Researcher: The target is a DUF3515 family protein from a Streptosporangiales bacterium, possibly a single domain of it: MCGCARTPEVSPPRPTGQAASACRALADRLPARVSDEERRETDPSSPFTAAWGDPPITVRCGVRKPAQLTPTAMLFTVDDVDWLPLPQDSDAPTRFYAVERRAYVEVVVPAEHAPASDALVDLGKAIAATIPKDPG

The starting design is a 68-residue minibinder: KVKIIDKGDHIEVYAPIDEDRGIKIRWNPPEKDIKEVKKFLEENAKLIKKVIPPKVYEELMEEFEKLQ

Backbone model:
């Protein structure tokens, strides 16, 4: 059995304007390793998607504002990037949205890569460098 | 070091990950006294420990015991 899993299927978002420009800048800054996992291709290939490891940690840059982003939602700030963990009513959130920035970034961190902070730190540095805050 | 900061419209609790990095946990509680902040962190302990290392969470909670 091949140790290389099928190329992760990650649906690319379709951002426009300033969000698209920011996400292209992010694509140029994404690290080769996240949570000590090697980067992989995604299917389809897109500047707005990325993946690392198996099971994959995935990025989708330019997603819509998550409906769960409410005034009462708990946020985690990692190196100046605000993350919304979902589901918030779960003991094991696997989906994290970078929020309050020009583009929303979805990061999926499978439970096998917990705690998520390693991935959020690695990705957060790239996000902070490329996607300006937009308090909005 | 663990810090609790009242920003007016929300509370921030800073939890260091290592010597160079940290995580702030922020939310808008209805009550901002130390007992309510600790209760919130306890009620959400399982979620928080999936985001930050469990050892860091335990150190945070030890600091809260000292504040009472």
């Amino acid at each position: 059995m091949c140790g290389c899993a099928r190329t992760p299927e990650v649906s690319p978002p379709r951002p426009t304007g300033q969000a698209a420009s920011a996400c292209r800048a992010l694509a140029d800054r994404l690290p080769a390793r996240v949570s000590d996992e090697e980067r992989r291709e995604t299917d389809p290939s897109s500047p707005f998607t990325a993946a690392w490891g198996d099971p994959p940690i995935t990025v989708r840059c330019g997603v819509r504002k998550p409906a769960q982003l409410t005034p009462t939602a708990m946020l985690f700030t990692v190196d100046d990037v605000d993350w919304l963990p979902l589901p918030q009513d779960s003991d094991a959130p696997t989906r994290f949205y970078a929020v309050e920035r020009r583009a929303y970034v979805e990061v999926v961190v499978p439970a096998e890569h917990a705690p998520a902070s390693d991935a959020l730190v690695d990705l957060g540095k790239a996000i902070a460098a490329t996607i300006p805050k937009d308090p909005g | 070091k663990v810090k609790i900061i009242d920003k007016g419209d929300h509370i921030e609790v800073y939890a260091p990950i290592d010597e160079d990095r940290g995580i702030k946990i922020r939310w808008n509680p209805p009550e901002k006294d130390i007992k309510e902040v600790k209760k919130f962190l306890e009620e959400n302990a399982k979620l928080i420990k999936k985001v930050i290392p469990p050892k860091v969470y335990e150190e945070l909670m030890e600091e809260f015991e000292k504040l009472q």

How does it sit?

Modeller: All structures and outcomes here are computed, with no experiment behind them. The binder's third strand pairs with a target strand, K24 and R26 forming backbone hydrogen bonds to target T77 and L75. Binder I23, I25, L47, I48 and V51 gather around target F76, while W27, F40 and N44 meet target M74. The end of the binder's first helix hydrogen-bonds to target A116 and S117.

Researcher: Would K50E, in that helix, hurt the binder's grip?

Modeller: No, it is predicted to improve it, and the variant becomes the parent sequence. The lysine lies against target A92 and P93, whereas glutamate hydrogen-bonds to target T94. Binder K46 loses its salt bridge to target D91, and L47 leaves target F76 but gains P85 and P87. The new bond and helix contacts apparently outweigh the losses.

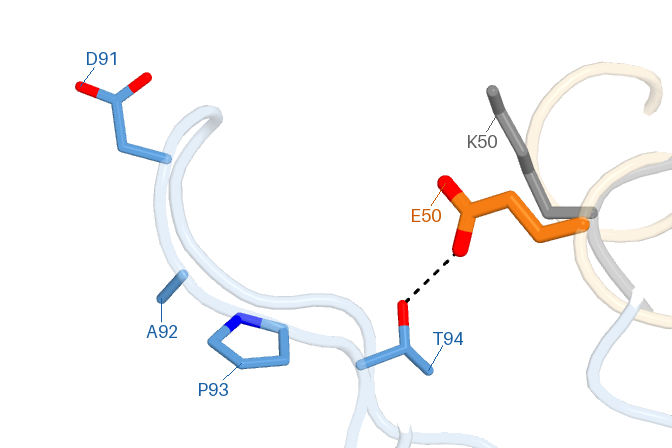
K50E beside target D91, A92, P93 and T94, with the old side chain gray, the new one orange and target residues blue. Throughout, dashed lines are the polar contacts of just the one model drawn; only those that persist from model to model count as bonds in the text.

Researcher: Is I23V, on the pairing strand, predicted to bind more strongly?

Modeller: Yes, and it becomes the parent sequence. Valine keeps isoleucine's contacts with target F76 and V78 while dropping S117, and binder L47 regains F76. The smaller side chain may let this hydrophobic cluster settle more comfortably.

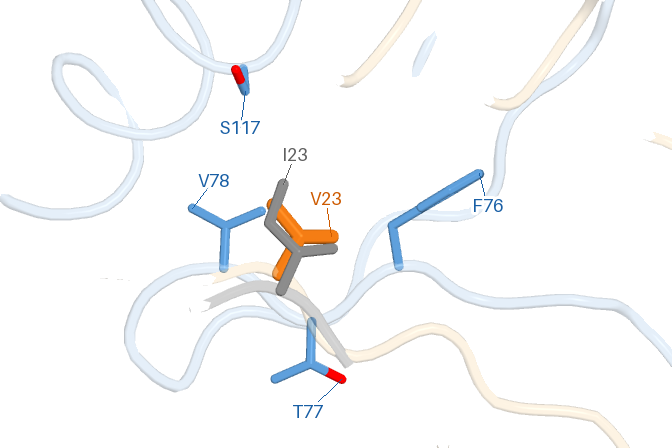
I23V with target F76, T77, V78 and S117.

Researcher: Claim: the reversal E50K binds better than the parent sequence. Agree or disagree?

Modeller: Disagree; it is predicted to bind worse, so glutamate stays. Lysine touches target P93 and the salt bridge from binder K46 to target D91 returns, but the T94 hydrogen bond goes, as does binder L47's contact with target P87. That exposed salt bridge seems poor compensation.

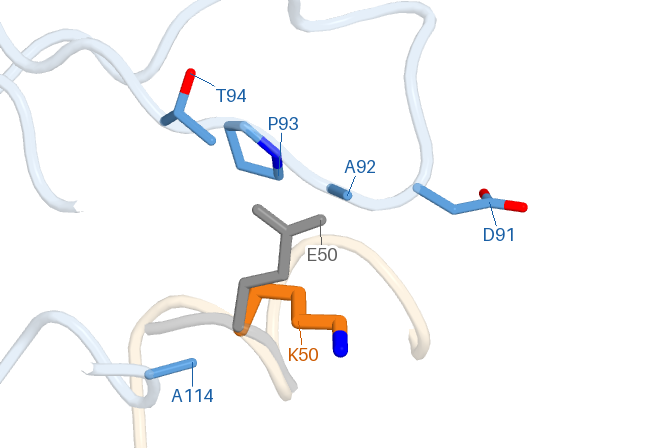
E50K near target D91, A92, P93 and T94.

Researcher: Could V51D, at the helix's end, cost some grip?

Modeller: Yes, the predicted grip loosens greatly, and it is dropped. Valine sits against target F76 and F96, its backbone bonded to A116 and S117. The aspartate variant has no reliable placement, so its contacts are unknown. Burying a charge beside aromatic rings probably costs too much lost hydration.

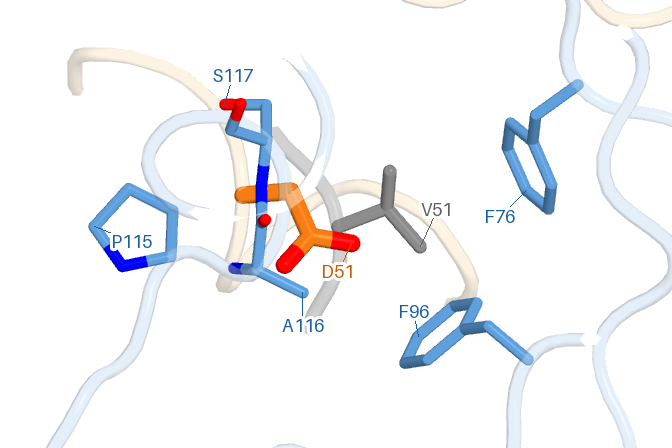
V51D laid onto the earlier design's pose, by target F76, F96, A116 and S117.

Researcher: Is I48Q, also in the helix, an improvement or a regression?

Modeller: A large predicted regression, and the parent sequence stands. Isoleucine helps cover target F76, and with glutamine the complex cannot be placed with confidence. A polar amide likely suits this oily cluster badly, and it might also unsettle the binder's own core.

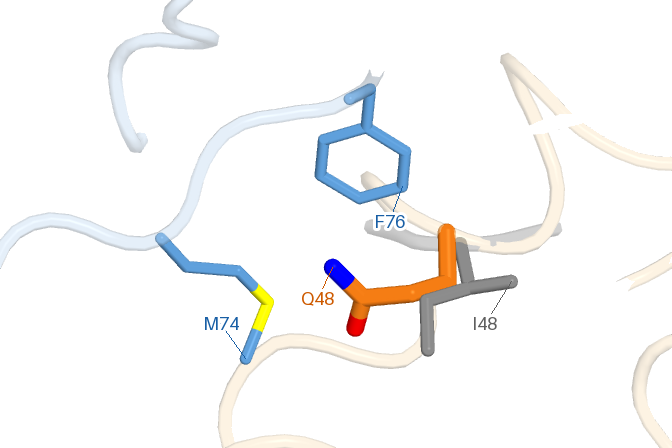
I48Q near target M74 and F76.

Researcher: True or false: R21V with L47F changes binding very little.

Modeller: False; predicted binding deteriorates sharply, and neither is kept. On the strand, valine retains target V121, adds D79 and removes a positive charge near target K125. In the helix, phenylalanine trades target P87 for Q88 and P93. Binder W27 and N44 lose target M74, and E50 loses its bond to T94. The bulky ring may displace the helix, but the two effects cannot be separated.

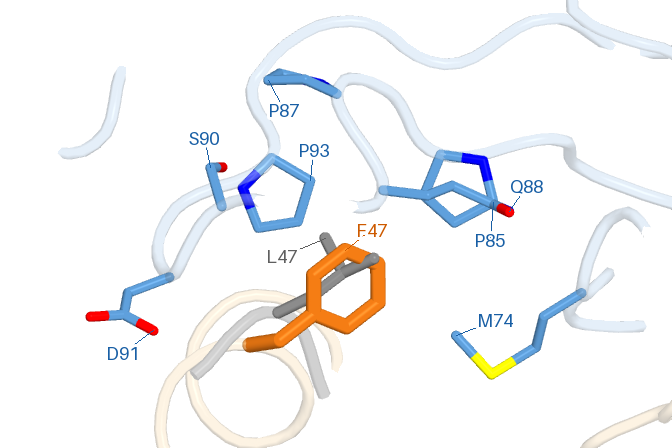
L47F among target M74, P85, P87, Q88 and P93.

Researcher: Would V23A weaken the binder's hold?

Modeller: Yes, severely in the prediction, so valine stays. Valine rests against target F76 and V78, while alanine only grazes T77 and V78. Binder L47 also loses F76, and V51 its backbone bond to target A116. A lone methyl group seems too small to support the cluster.

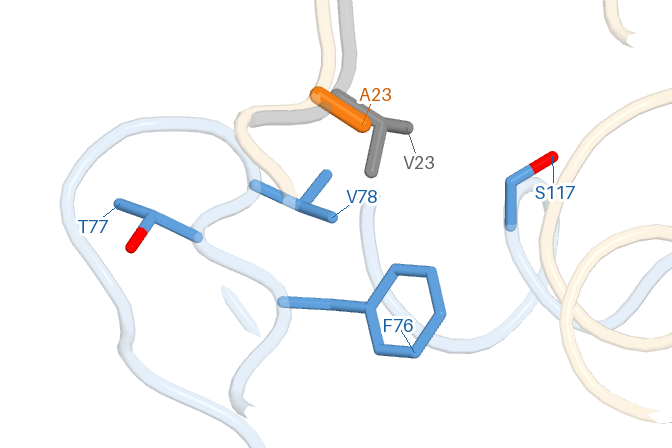
V23A with target F76, T77, V78 and S117.

Researcher: Is I52F, in the loop after the helix, expected to bind more strongly?

Modeller: No, more weakly, and it is set aside. Isoleucine just brushes target P115 and S117, whereas phenylalanine reaches F76 and S117. But binder V23 loses target F76 and V78, and L47 loses M74. The ring appears to win its place by crowding out its neighbours.

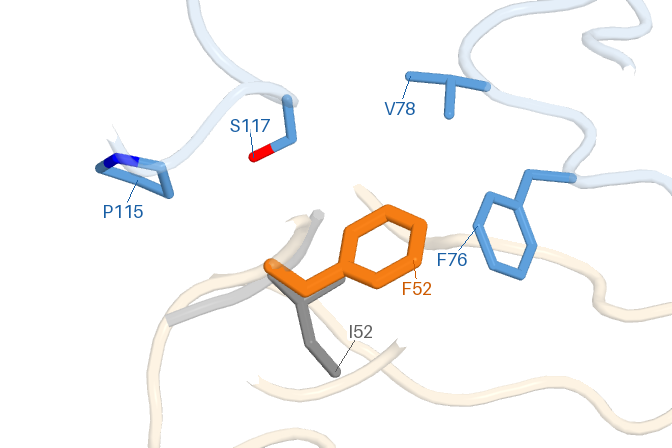
I52F near target F76, V78, P115 and S117.

Researcher: Claim: R26Y, on the strand, makes a better binder. Agree?

Modeller: Disagree; it is predicted to be far worse, and arginine remains. Arginine lies along target L75 and forms salt bridges with D82 and E100. Tyrosine keeps the backbone pairing and hydrogen-bonds to D82, but loses the salt bridges and the side-chain packing. A neutral hydroxyl is probably a poor substitute for positive charge at this acidic patch.

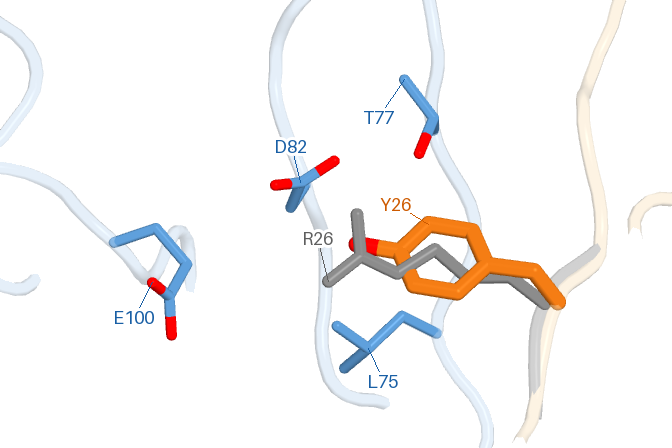
R26Y with target L75, T77, D82 and E100.

Researcher: Could V23L together with K24L loosen the grip?

Modeller: No, the modelled grip tightens, making this the parent sequence. L23 keeps target F76 but gives up V78. L24, like lysine, pairs with and leans on target T77, now without a charge. Binder R21 gains a salt bridge to target D118, N28 reaches T72 and V51 settles against S117, though L47 leaves M74. The strand may seat better overall, but neither substitution can take the credit alone.

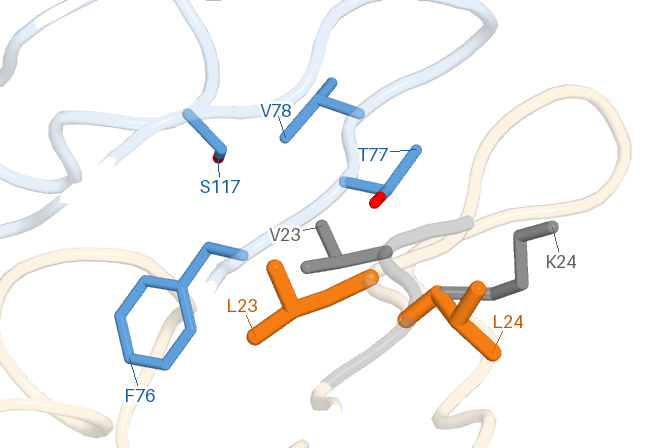
V23L and K24L by target F76, T77, V78 and S117.

Researcher: Is L47M a step forward or back?

Modeller: A predicted step back, so leucine stays. Methionine keeps target F76 and P85 but exchanges P87 for T94. On the binder's strand, L24 loses its packing with target T77 and N28 leaves T72, although L23 gains V78. Branched leucine may brace the helix better than a flexible chain does.

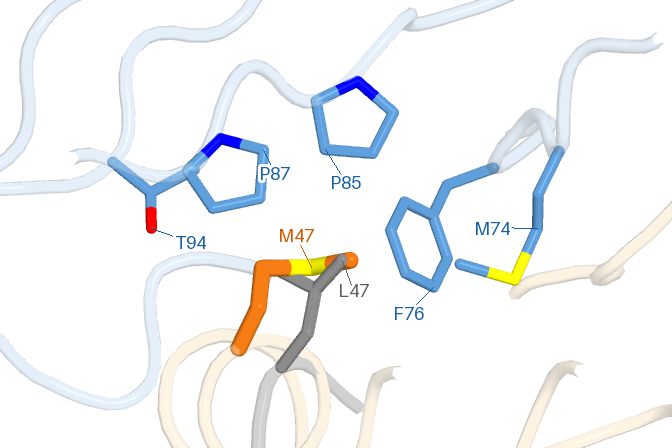
L47M among target F76, P85, P87 and T94.

Researcher: True or false: W27L with E50K makes little difference.

Modeller: False; computed binding falls steeply, and both are dropped. Tryptophan touches target M74, while leucine finds no lasting partner. Lysine swaps the T94 bond for one to target D89's backbone and a contact with S90. Binder L47 also loses target F76. Strand and helix both change, so this round cannot divide the blame.

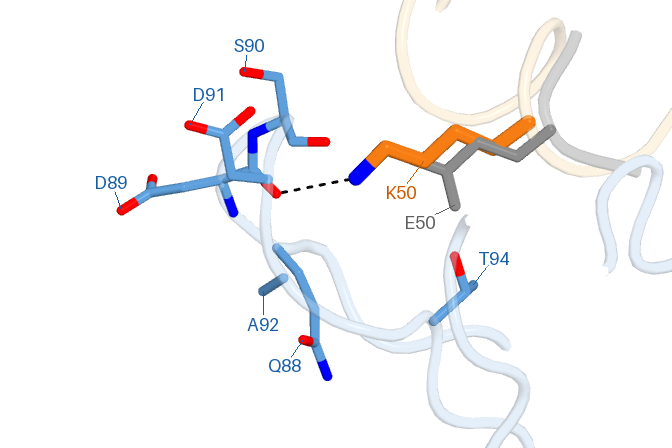
E50K near target D89, S90, D91 and T94.

Researcher: Would L24I with V51A hurt the grip?

Modeller: No, predicted binding holds about steady, and the parent sequence is retained. Isoleucine keeps the backbone pairing with target T77 but loses the side-chain contact. Alanine keeps target F76 and the hydrogen bonds to S117, giving up F96 and the A116 bond. Binder R21 switches from target D118 to D79, and L23 gains V78, which may compensate. In this combination, position 51 tolerates a smaller nonpolar residue.

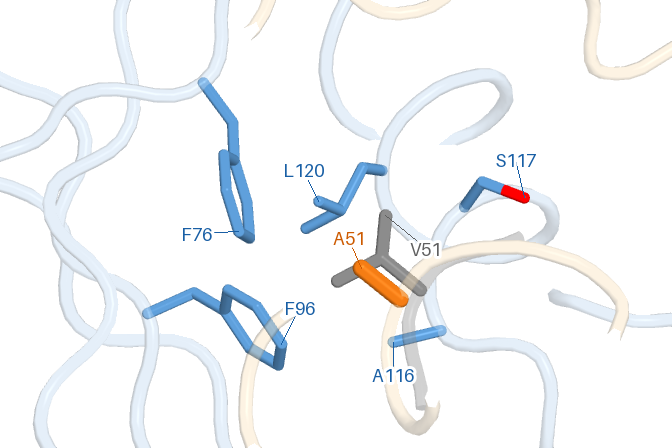
V51A by target F76, F96, A116 and S117.

Researcher: Is W27L with N28A predicted to bind more strongly?

Modeller: No, much more weakly, and neither is kept. Here leucine does reach target M74, as tryptophan does. In the following loop, alanine touches target L75 where asparagine meets T72, and binder L24 loses its packing with T77. These modest shifts hardly explain the drop. Both W27L variants fare badly, hinting that the large ring matters, but each carries another substitution.

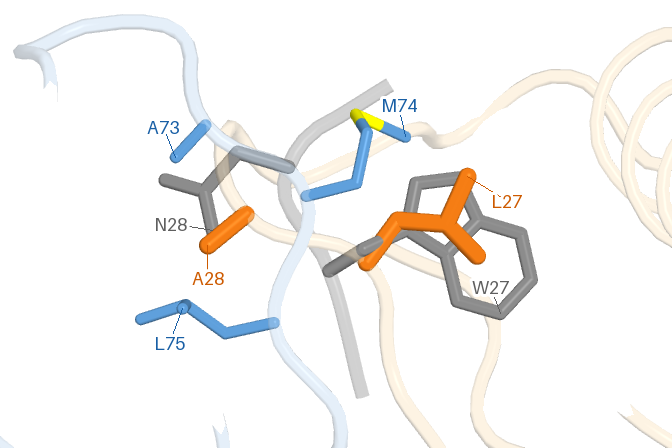
W27L and N28A near target A73, M74 and L75, with the old binder laid onto the new pose.

Researcher: Claim: E50K alone improves on the present parent sequence. Agree?

Modeller: Disagree; the prediction is far worse, and glutamate stays. Lysine bonds to target S90's backbone instead of T94, while binder L47 loses target P87 and V51 packs less against S117. Lysine takes different partners in different backgrounds, so glutamate's bond to T94 may be what steadies the helix. This substitution could by itself account for the drop seen when it accompanies W27L.

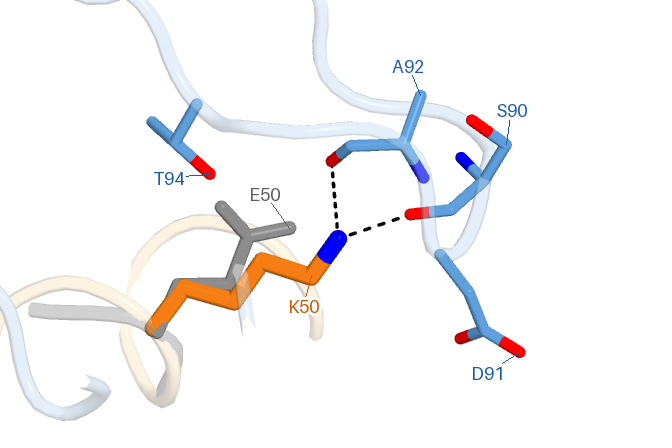
E50K beside target S90, D91, A92 and T94.

Researcher: Could L23I with L47M cost some grip?

Modeller: Yes, the expected grip loosens, so both leucines remain. Isoleucine adds target V78 to F76, methionine trades target P87 for M74, and binder N28 leaves target T72. L47M alone is also a predicted loss, so it may be responsible, with isoleucine offering no evident rescue.

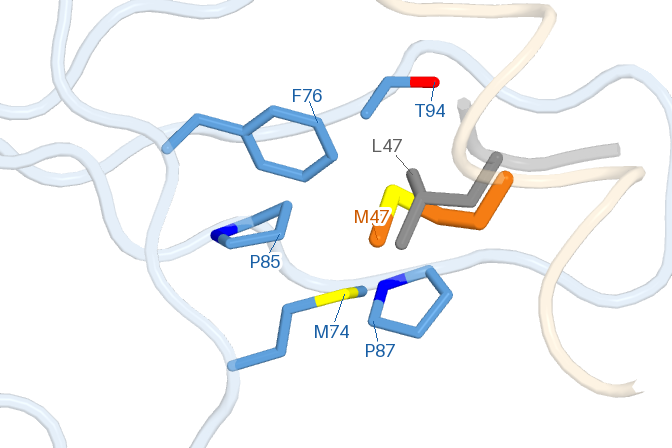
L47M with target M74, F76, P85 and P87.

Researcher: Is R26H an improvement or a regression?

Modeller: A large predicted regression, so it is not adopted. Histidine keeps the backbone bond to target L75, and touches and hydrogen-bonds to T77, but the salt bridges to D82 and E100 vanish. Shorter than arginine and mostly neutral, it probably cannot serve those acids, echoing the tyrosine result.

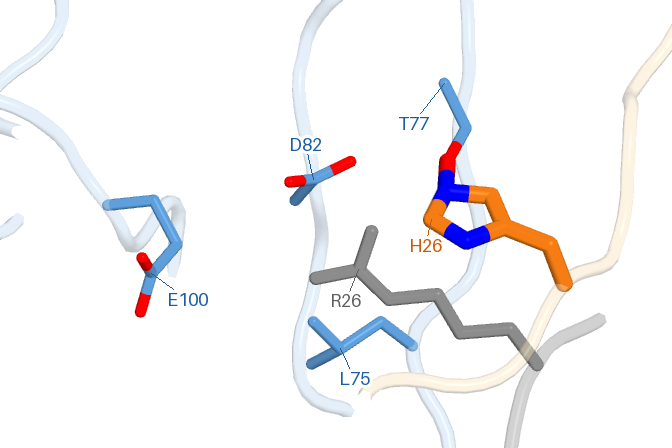
R26H with target L75, T77, D82 and E100.

Researcher: Which design comes out best overall?

Modeller: The one carrying I23L, K24L and K50E, with a confidently modelled interface and predicted binding far better than the start: KVKIIDKGDHIEVYAPIDEDRGLLIRWNPPEKDIKEVKKFLEENAKLIKEVIPPKVYEELMEEFEKLQ

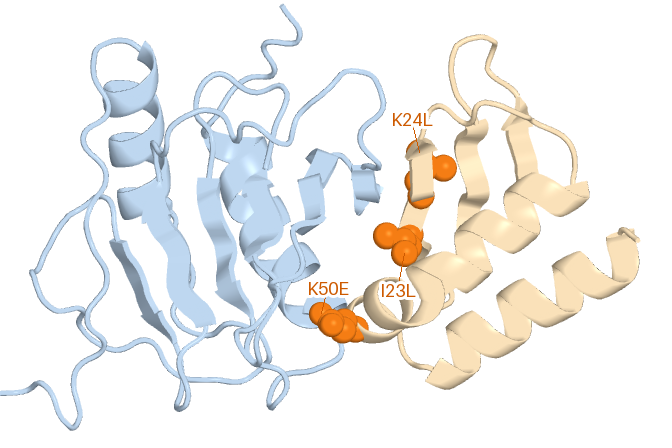
The final complex, target pale blue and binder pale orange, with side chains that differ from the start as orange spheres.

Researcher: What does this target want from a binder?

Modeller: The predictions favor a strand paired with target L75 and T77, and aliphatic side chains fitted around target F76. On the binder, that means valine or leucine at 23, the latter seen alongside leucine at 24, plus leucine at 47, isoleucine at 48 and a small nonpolar residue at 51. They favor arginine at 26 for target D82 and E100, glutamate at 50 for target T94 and, less certainly, tryptophan at 27 beside target M74. They disfavor alanine at 23, tyrosine or histidine at 26, methionine at 47, glutamine at 48, lysine at 50, aspartate at 51 and a crowding ring at 52.